The target is an S-protein homolog from rosids, possibly a single domain of it.

Target sequence: MTTRSLWFLTMFLLVLSRCEGWMFPKTQTVNVTNVLGLDLTVHCKSKDDDLGVKLLHHNGYFTFRFKPNFVDNTLFYCSFAWKNNFHWFDIYSVQRDDDKCDDNYCSWIVQPLGPCMWNKDKKIFNDCFPWNKA

Starting minibinder: QSKRWNLSPEDRELMKKLQELANEMVFKNMKKFRSSDDDDDDKDIESFVGNDDDNDKLTETQKEYSKLWDKLIERLEAR

In silico complex, binder last:
Amino acid sequence: MTTRSLWFLTMFLLVLSRCEGWMFPKTQTVNVTNVLGLDLTVHCKSKDDDLGVKLLHHNGYFTFRFKPNFVDNTLFYCSFAWKNNFHWFDIYSVQRDDDKCDDNYCSWIVQPLGPCMWNKDKKIFNDCFPWNKA
Amino acid sequence: QSKRWNLSPEDRELMKKLQELANEMVFKNMKKFRSSDDDDDDKDIESFVGNDDDNDKLTETQKEYSKLWDKLIERLEAR
Repeated sequence: MTTRSLWFLTMFLLVLSRCEGWMFPKTQTVNVTNVLGLDLTVHCKSKDDDLGVKLLHHNGYFTFRFKPNFVDNTLFYCSFAWKNNFHWFDIYSVQRDDDKCDDNYCSWIVQPLGPCMWNKDKKIFNDCFPWNKA
Repeated sequence: QSKRWNLSPEDRELMKKLQELANEMVFKNMKKFRSSDDDDDDKDIESFVGNDDDNDKLTETQKEYSKLWDKLIERLEAR
């Protein structure tokens, strides 16, 4: 077995191990926590599923679990309503959230200017995004 | 492309405090919802809601968080 053959086999095995996660996706968990201090109504949908309208009291949370499909690029989008506010946000997107979730846990808090995701490296909710434009 | 908030040094410190309060408020609930039973190969989507039984009461942390958010929003709107 030549040195070139070992190098190619090693590279091939490394590529296969990277692709295995895409072919057999792990269950992802998304959590959305209401920190507004008042009632929040959340309604999340994907292409295939409607998760229904959920009422979250202060510090209430909504959690859902799914196996993402990277052929269809799984996307969950939600409406968020409280008082005179109504907003949209893509709470889970394979393109954005791949490698960002903490051990397959994608945790969000709902703040007035937009939701923030838990940063697994800093251990704080500081990955903040604006609401989607209407 | 969204424009991030242009935060003064004072507003960055306020945002930092808001993030610390948010962590304090949410950390216990993160432990609750991480305990999941996902050995079921079975399915599509599982979802649930957790709401506290301490309804109608805001903690002192939540009151401070809300007050500081009002302050930050007022400062940003004045710009």

All structures and binding outcomes here come from computational prediction, and none has been measured in an experiment.

The first design, W5F+V26Q, makes predicted affinity fall sharply. In the starting binder, Trp5 rests on the target's Leu113, while Val26, in the first helix, sits against the target's Thr33, Ile109 and Phe125. A smaller ring and a polar amide could each weaken these largely hydrophobic contacts, but the variant cannot be placed reliably, and the swaps cannot be judged separately. The starting binder remains the incumbent.

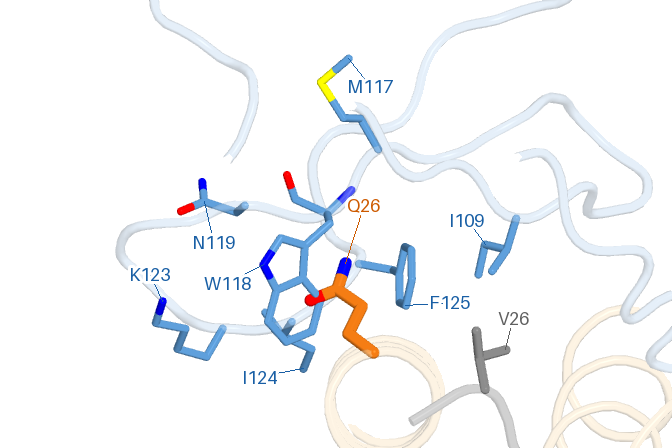
V26Q near the target's Ile109, Trp118 and Phe125, with the variant laid onto the earlier pose, the old side chain gray, the new one orange and target residues blue. Only one of the repeated predictions is pictured each time, with dashes for its possible hydrogen bonds; some don't hold up in repeat predictions, and the text doesn't count them.

F33L+R34I+N51H is expected to reduce affinity. The incumbent's Phe33 touches the target's Asn31, Tyr61 and Tyr105, its Arg34 forms a salt bridge with the target's Asp102, and its loop residue Asn51 hydrogen-bonds to the target backbone at Leu55 and His57. Isoleucine cannot keep the salt bridge, which may contribute, though the variant's position is too uncertain to tell. The swaps are dropped.

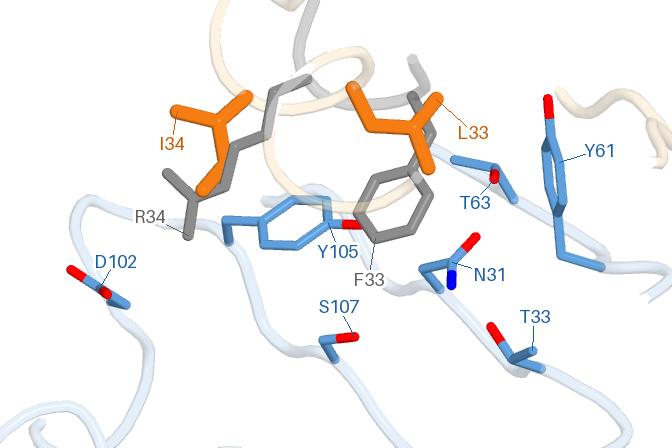
F33L and R34I with the target's Asn31, Tyr61, Asp102 and Tyr105.

With V26T+I45S+V49A, predicted affinity falls steeply. Besides Val26, this alters the binder's Ile45, a loop residue lying against the target's Asp49, Leu51, Phe66 and Phe76, and its Val49, a strand residue against the target's Lys54 and Leu56. Every swap takes away nonpolar surface, a plausible cause, although no dependable model of the complex emerges. The incumbent stands.

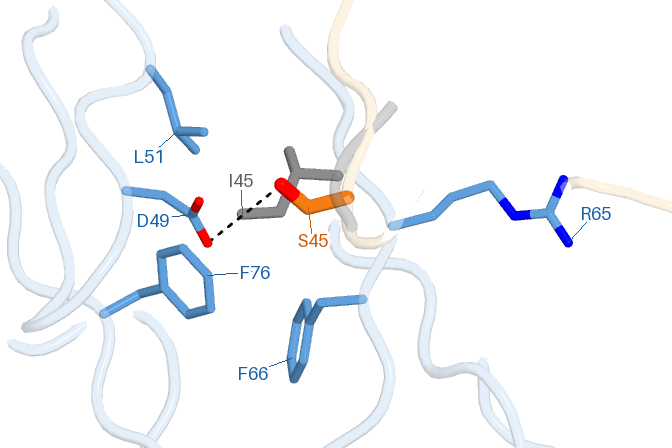
I45S beside the target's Asp49, Leu51, Phe66 and Phe76.

N23Q+L76F is expected to reduce affinity greatly. The binder's Asn23, in the first helix, hydrogen-bonds to the target backbone at Lys123 and Phe125 and touches Ile124. Its Leu76, in the second helix, meets the target's Leu113. Both replacements are larger and may fit poorly, but the binding geometry is unresolved, so this is conjecture. Neither is kept.

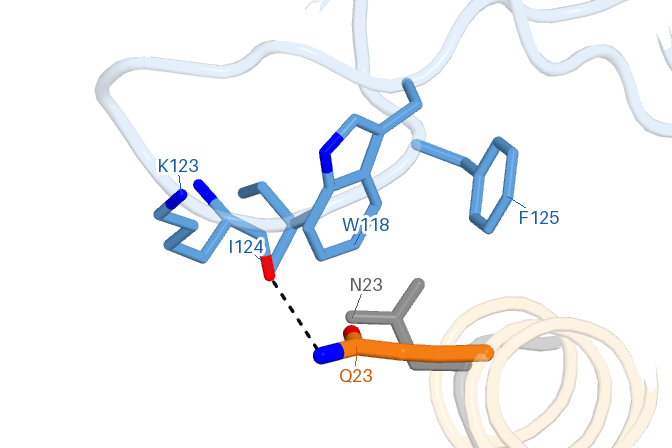
N23Q among the target's Trp118, Lys123, Ile124 and Phe125.

V26I+S36A leaves predicted affinity essentially unchanged. The binder's Ile26 keeps the valine's partners and also reaches the target's Val35, while its Asn23 loses the bond to the target's Lys123. The binder's Ser36 only grazed the target, and alanine makes no lasting contact. Position 26 seems to have room for a slightly larger hydrophobic group, without evident gain, and the incumbent stays.

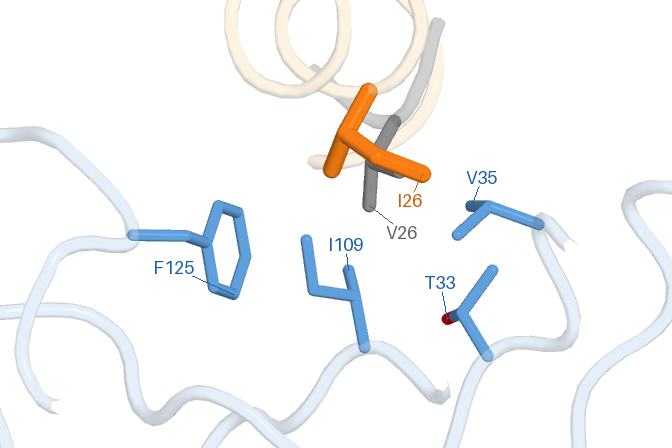
V26I with the target's Thr33, Val35, Ile109 and Phe125.

Predicted affinity rises with N29K+F33A. Binder position 29 only brushes the target's Asn59, before and after. Alanine at 33 gives up the ring's packing and the backbone hydrogen bond to the target's Tyr105. Elsewhere, the binder's Met30 reaches the target's Ser107, and its Glu46 forms a salt bridge with the target's Arg65. Removing the ring may let the first helix settle differently, but the contacts at the swapped positions do not explain the gain. This design becomes the incumbent.

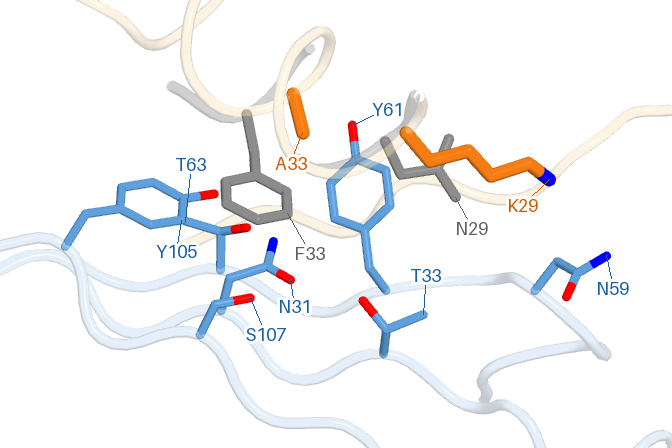
F33A and N29K near the target's Asn31, Asn59, Tyr61 and Tyr105.

D38A+K57R is expected to make little difference to affinity. In the binder's loops, Asp38 had a backbone hydrogen bond to the target's Arg65, which Ala38 scarcely contacts, and position 57 stays at the fringe of the target's His58 as lysine or arginine. Both positions appear peripheral, and the swaps are not carried forward.

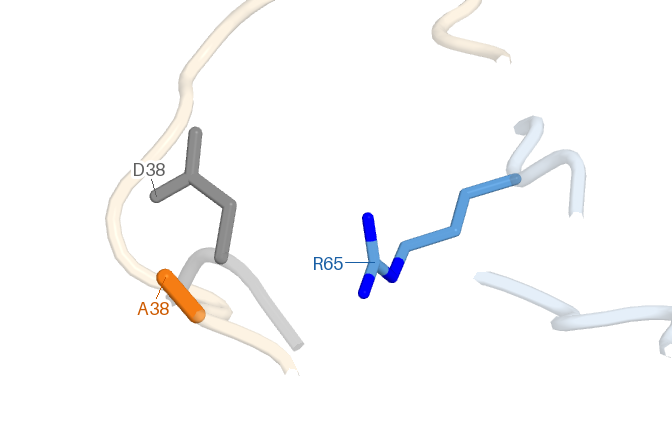
D38A next to the target's Arg65.

D37F+E46A+N51Q is expected to enhance affinity. The binder's Asp37 and Glu46 both formed salt bridges with the target's Arg65, and both bridges disappear. Instead, the binder's Phe37 spreads across the target's Thr29, Thr63, Phe64 and Arg65, while its Ala46 retains the backbone pairing with Arg65. The binder's Gln51 bonds to the target backbone at His57 and His58, where asparagine used Leu55 and His57. Burying surface under a ring may be worth more than exposed charge pairs, though no swap is tested alone. All three pass into the new incumbent.

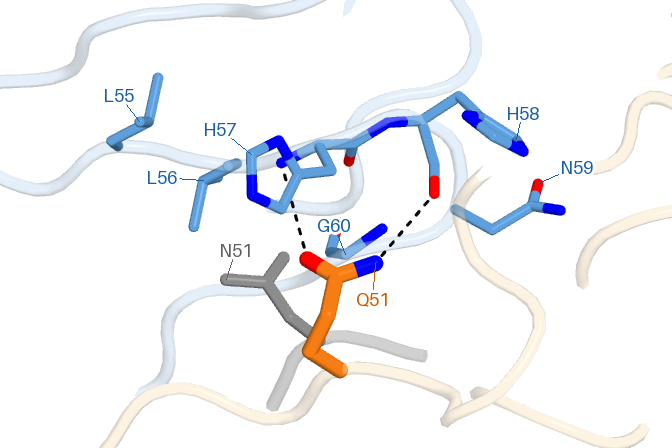
N51Q alongside the target's Leu55, His57 and His58.

Predicted affinity falls with G50V+Q62E. The binder's Val50 preserves glycine's backbone pairing with the target's Tyr61 and adds side-chain contact, but its Phe48 loses touch with that tyrosine. In the second helix, Gln62 lay against the target's Gly37, whereas Glu62 hydrogen-bonds to the target's His58 and Asn59, and the binder's Gln51 loses its bond to His58. The new contacts may simply displace better ones. The incumbent is retained.

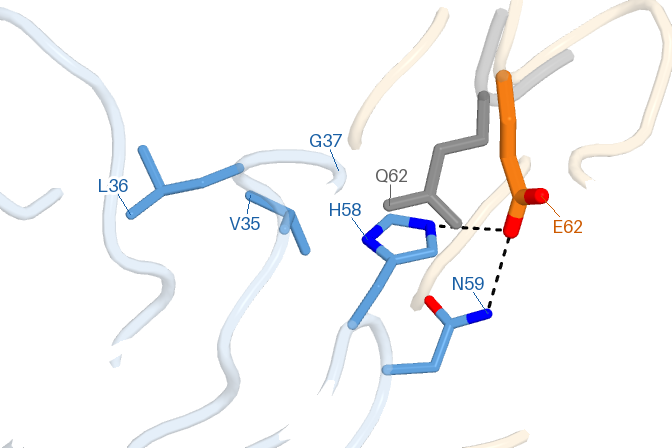
Q62E with the target's Gly37, His58 and Asn59.

I45V+Q62D brings a large fall in predicted affinity. The binder's shorter Val45 touches the target's Asp49 and Leu51 but no longer reaches its Phe66 or Phe76. The binder's Asp62 leaves the target's Gly37 to bond with His58, while its Gln51 and Lys57 lose their hydrogen bonds to that target loop. Either the underfilled aromatic patch or the disturbed loop contacts could be responsible, and both swaps are discarded.

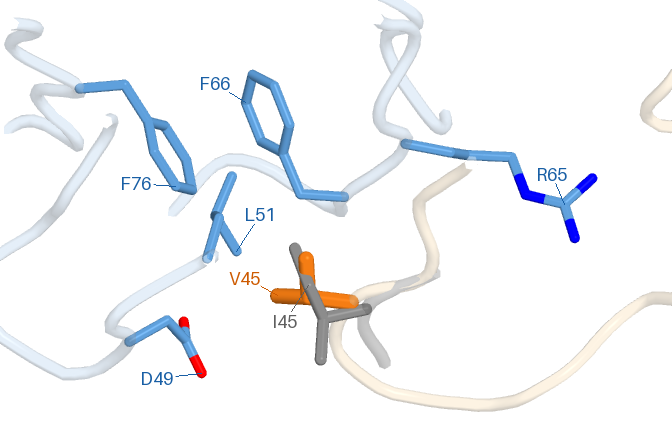
I45V with the target's Asp49, Leu51, Phe66 and Phe76.

R34L+D44I is expected to reduce affinity substantially. At the end of the incumbent's first helix, Arg34 forms salt bridges with the target's Asp102 and Asp103 and hydrogen bonds with Asp102 and Tyr105. Leucine offers only packing, against the target's Thr29 and Tyr105. Binder position 44 has marginal contact either way, so losing the positive charge beside an acidic loop is the likelier cause. The incumbent holds.

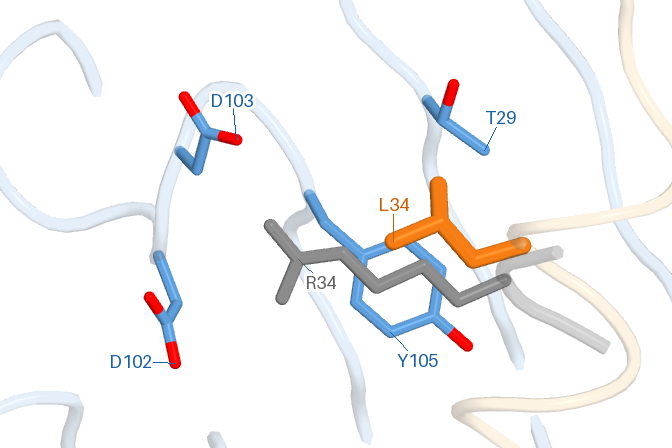
R34L facing the target's Thr29, Asp102, Asp103 and Tyr105.

For I45L+Y65K, predicted affinity falls a long way. Like valine, leucine at binder position 45 meets the target's Asp49 and Leu51 but misses Phe66 and Phe76, which suggests that shape matters as well as hydrophobicity. In the second helix, Tyr65 covered the target's Val35 and hydrogen-bonded to its Gln111, and lysine does neither. Both losses could count, and neither swap is adopted.

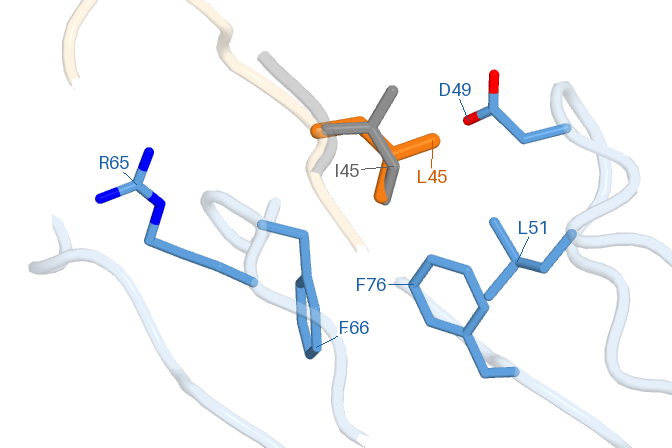
I45L beside the target's Asp49, Leu51, Phe66 and Phe76.

With Q19N+S66F, predicted affinity rises. The binder's Asn19 keeps glutamine's contact with the target's Asn126 and adds Ile124. In the second helix, Ser66 hardly reached the target, whereas phenylalanine lies against the target's Leu36, Gly37 and His58, plausibly filling vacant space. The binder's Arg4 also gains a salt bridge with the target's Asp127, so the benefit may have several sources. This design takes over as the incumbent.

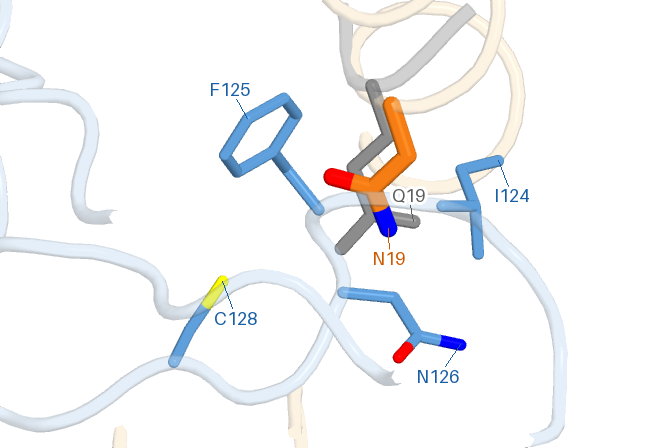
Q19N near the target's Ile124, Phe125, Asn126 and Cys128.

L7H+F37L is expected to reduce affinity markedly. The binder's Leu37 still touches the target's Thr29, Thr63 and Arg65 but misses Phe64. Its Leu7 only skimmed the target's Leu113, and histidine has no stable contact. The binder's nearby Arg4 also loses its links to the target's Asp127 and Cys128, so a disturbed N-terminal loop may matter as much as the missing ring. The swaps are set aside.

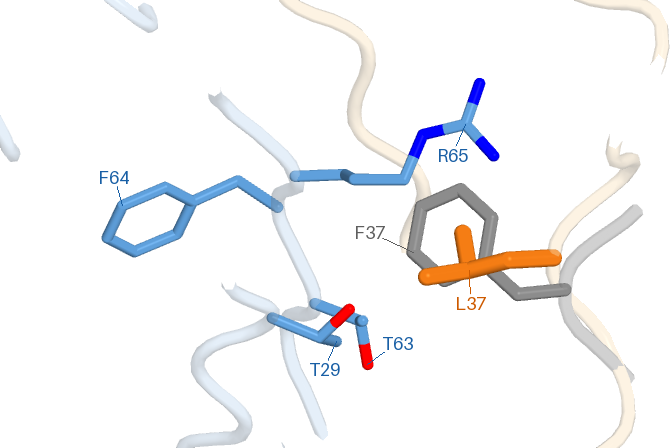
F37L over the target's Thr29, Thr63, Phe64 and Arg65.

Predicted affinity holds about level with F48V+V49W+Q62E. On the binder's strand, Val48 keeps the backbone pairing with the target's Thr63 but loses the ring's packing on Tyr61 and Thr63. The binder's Trp49 meets the target's Lys54 and Leu56, as valine did, and adds a bond to the backbone of Leu55. Its Glu62 again bonds to the target's His58 and Asn59. Gains and losses may cancel. The binder's Phe37 also leaves the target's Phe64 here, so that loss alone probably does not explain the previous design. The incumbent is unchanged.

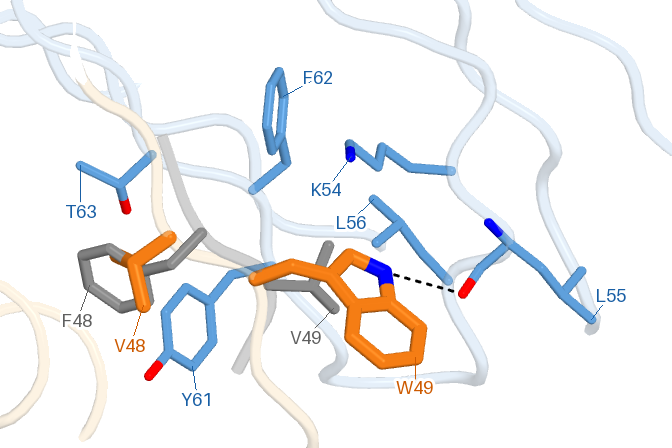
V49W and F48V with the target's Lys54, Leu55, Leu56, Tyr61 and Thr63.

R4Q+Y65F causes predicted affinity to fall heavily. Despite lying near the target's like-charged Lys100, the incumbent's Arg4 pairs with the target's Asp127, bonds to the backbone of Cys128 and rests on Phe129 and Pro130. Glutamine lacks the charge, and phenylalanine at binder position 65 lacks the hydroxyl for bonding to the target's Gln111. Either loss might matter, but the variant has no trustworthy placement to check. Both swaps are left out.

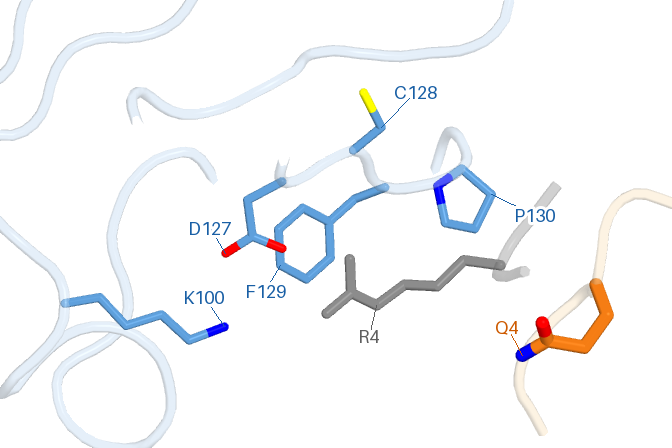
R4Q near the target's Lys100, Asp127, Cys128, Phe129 and Pro130, with the variant laid onto the earlier pose.

The best design overall carries Q19N+N29K+F33A+D37F+E46A+N51Q+S66F. Its predicted affinity is far above that of the starting binder, and its interface is modelled with confidence.

Final sequence: QSKRWNLSPEDRELMKKLNELANEMVFKKMKKARSSFDDDDDKDIASFVGQDDDNDKLTETQKEYFKLWDKLIERLEAR

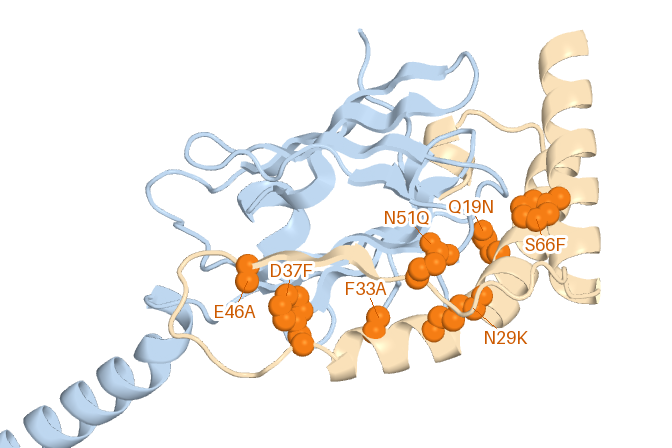
The whole final complex, with the target pale blue, the binder pale orange and side chains that differ from the start as orange spheres.

The predictions favor a binder that pairs a strand with the target's Tyr61, Thr63 and Arg65, through the backbone of binder residues 50, 48 and 46, and surrounds it with well-fitted hydrophobic groups. On the binder, that means isoleucine at 45 for the target's Leu51 and Phe76, and valine or isoleucine at 26 for its Ile109 and Phe125. Phenylalanine is favored at 37, over the target's Thr63 and Arg65, and at 66, against its Leu36, Gly37 and His58. The binder's Trp5, Trp69 and Leu76 enclose the target's Leu113.

The preferred polar groups have specific partners: the binder's Arg34 with the target's Asp102 and Asp103, Arg4 with its Asp127, Tyr65 with its Gln111, and an amide at 51 with the backbone around its His58. A ring at binder position 33 and acids at 37 and 46 appear dispensable.

Since every design combines swaps, the cautions are inferences. The predictions weigh against polar residues at binder position 26, reshaping Ile45, removing either arginine's charge and replacing Tyr65. They also show no net gain from designs with an acid at 62, despite the hydrogen bonds it adds.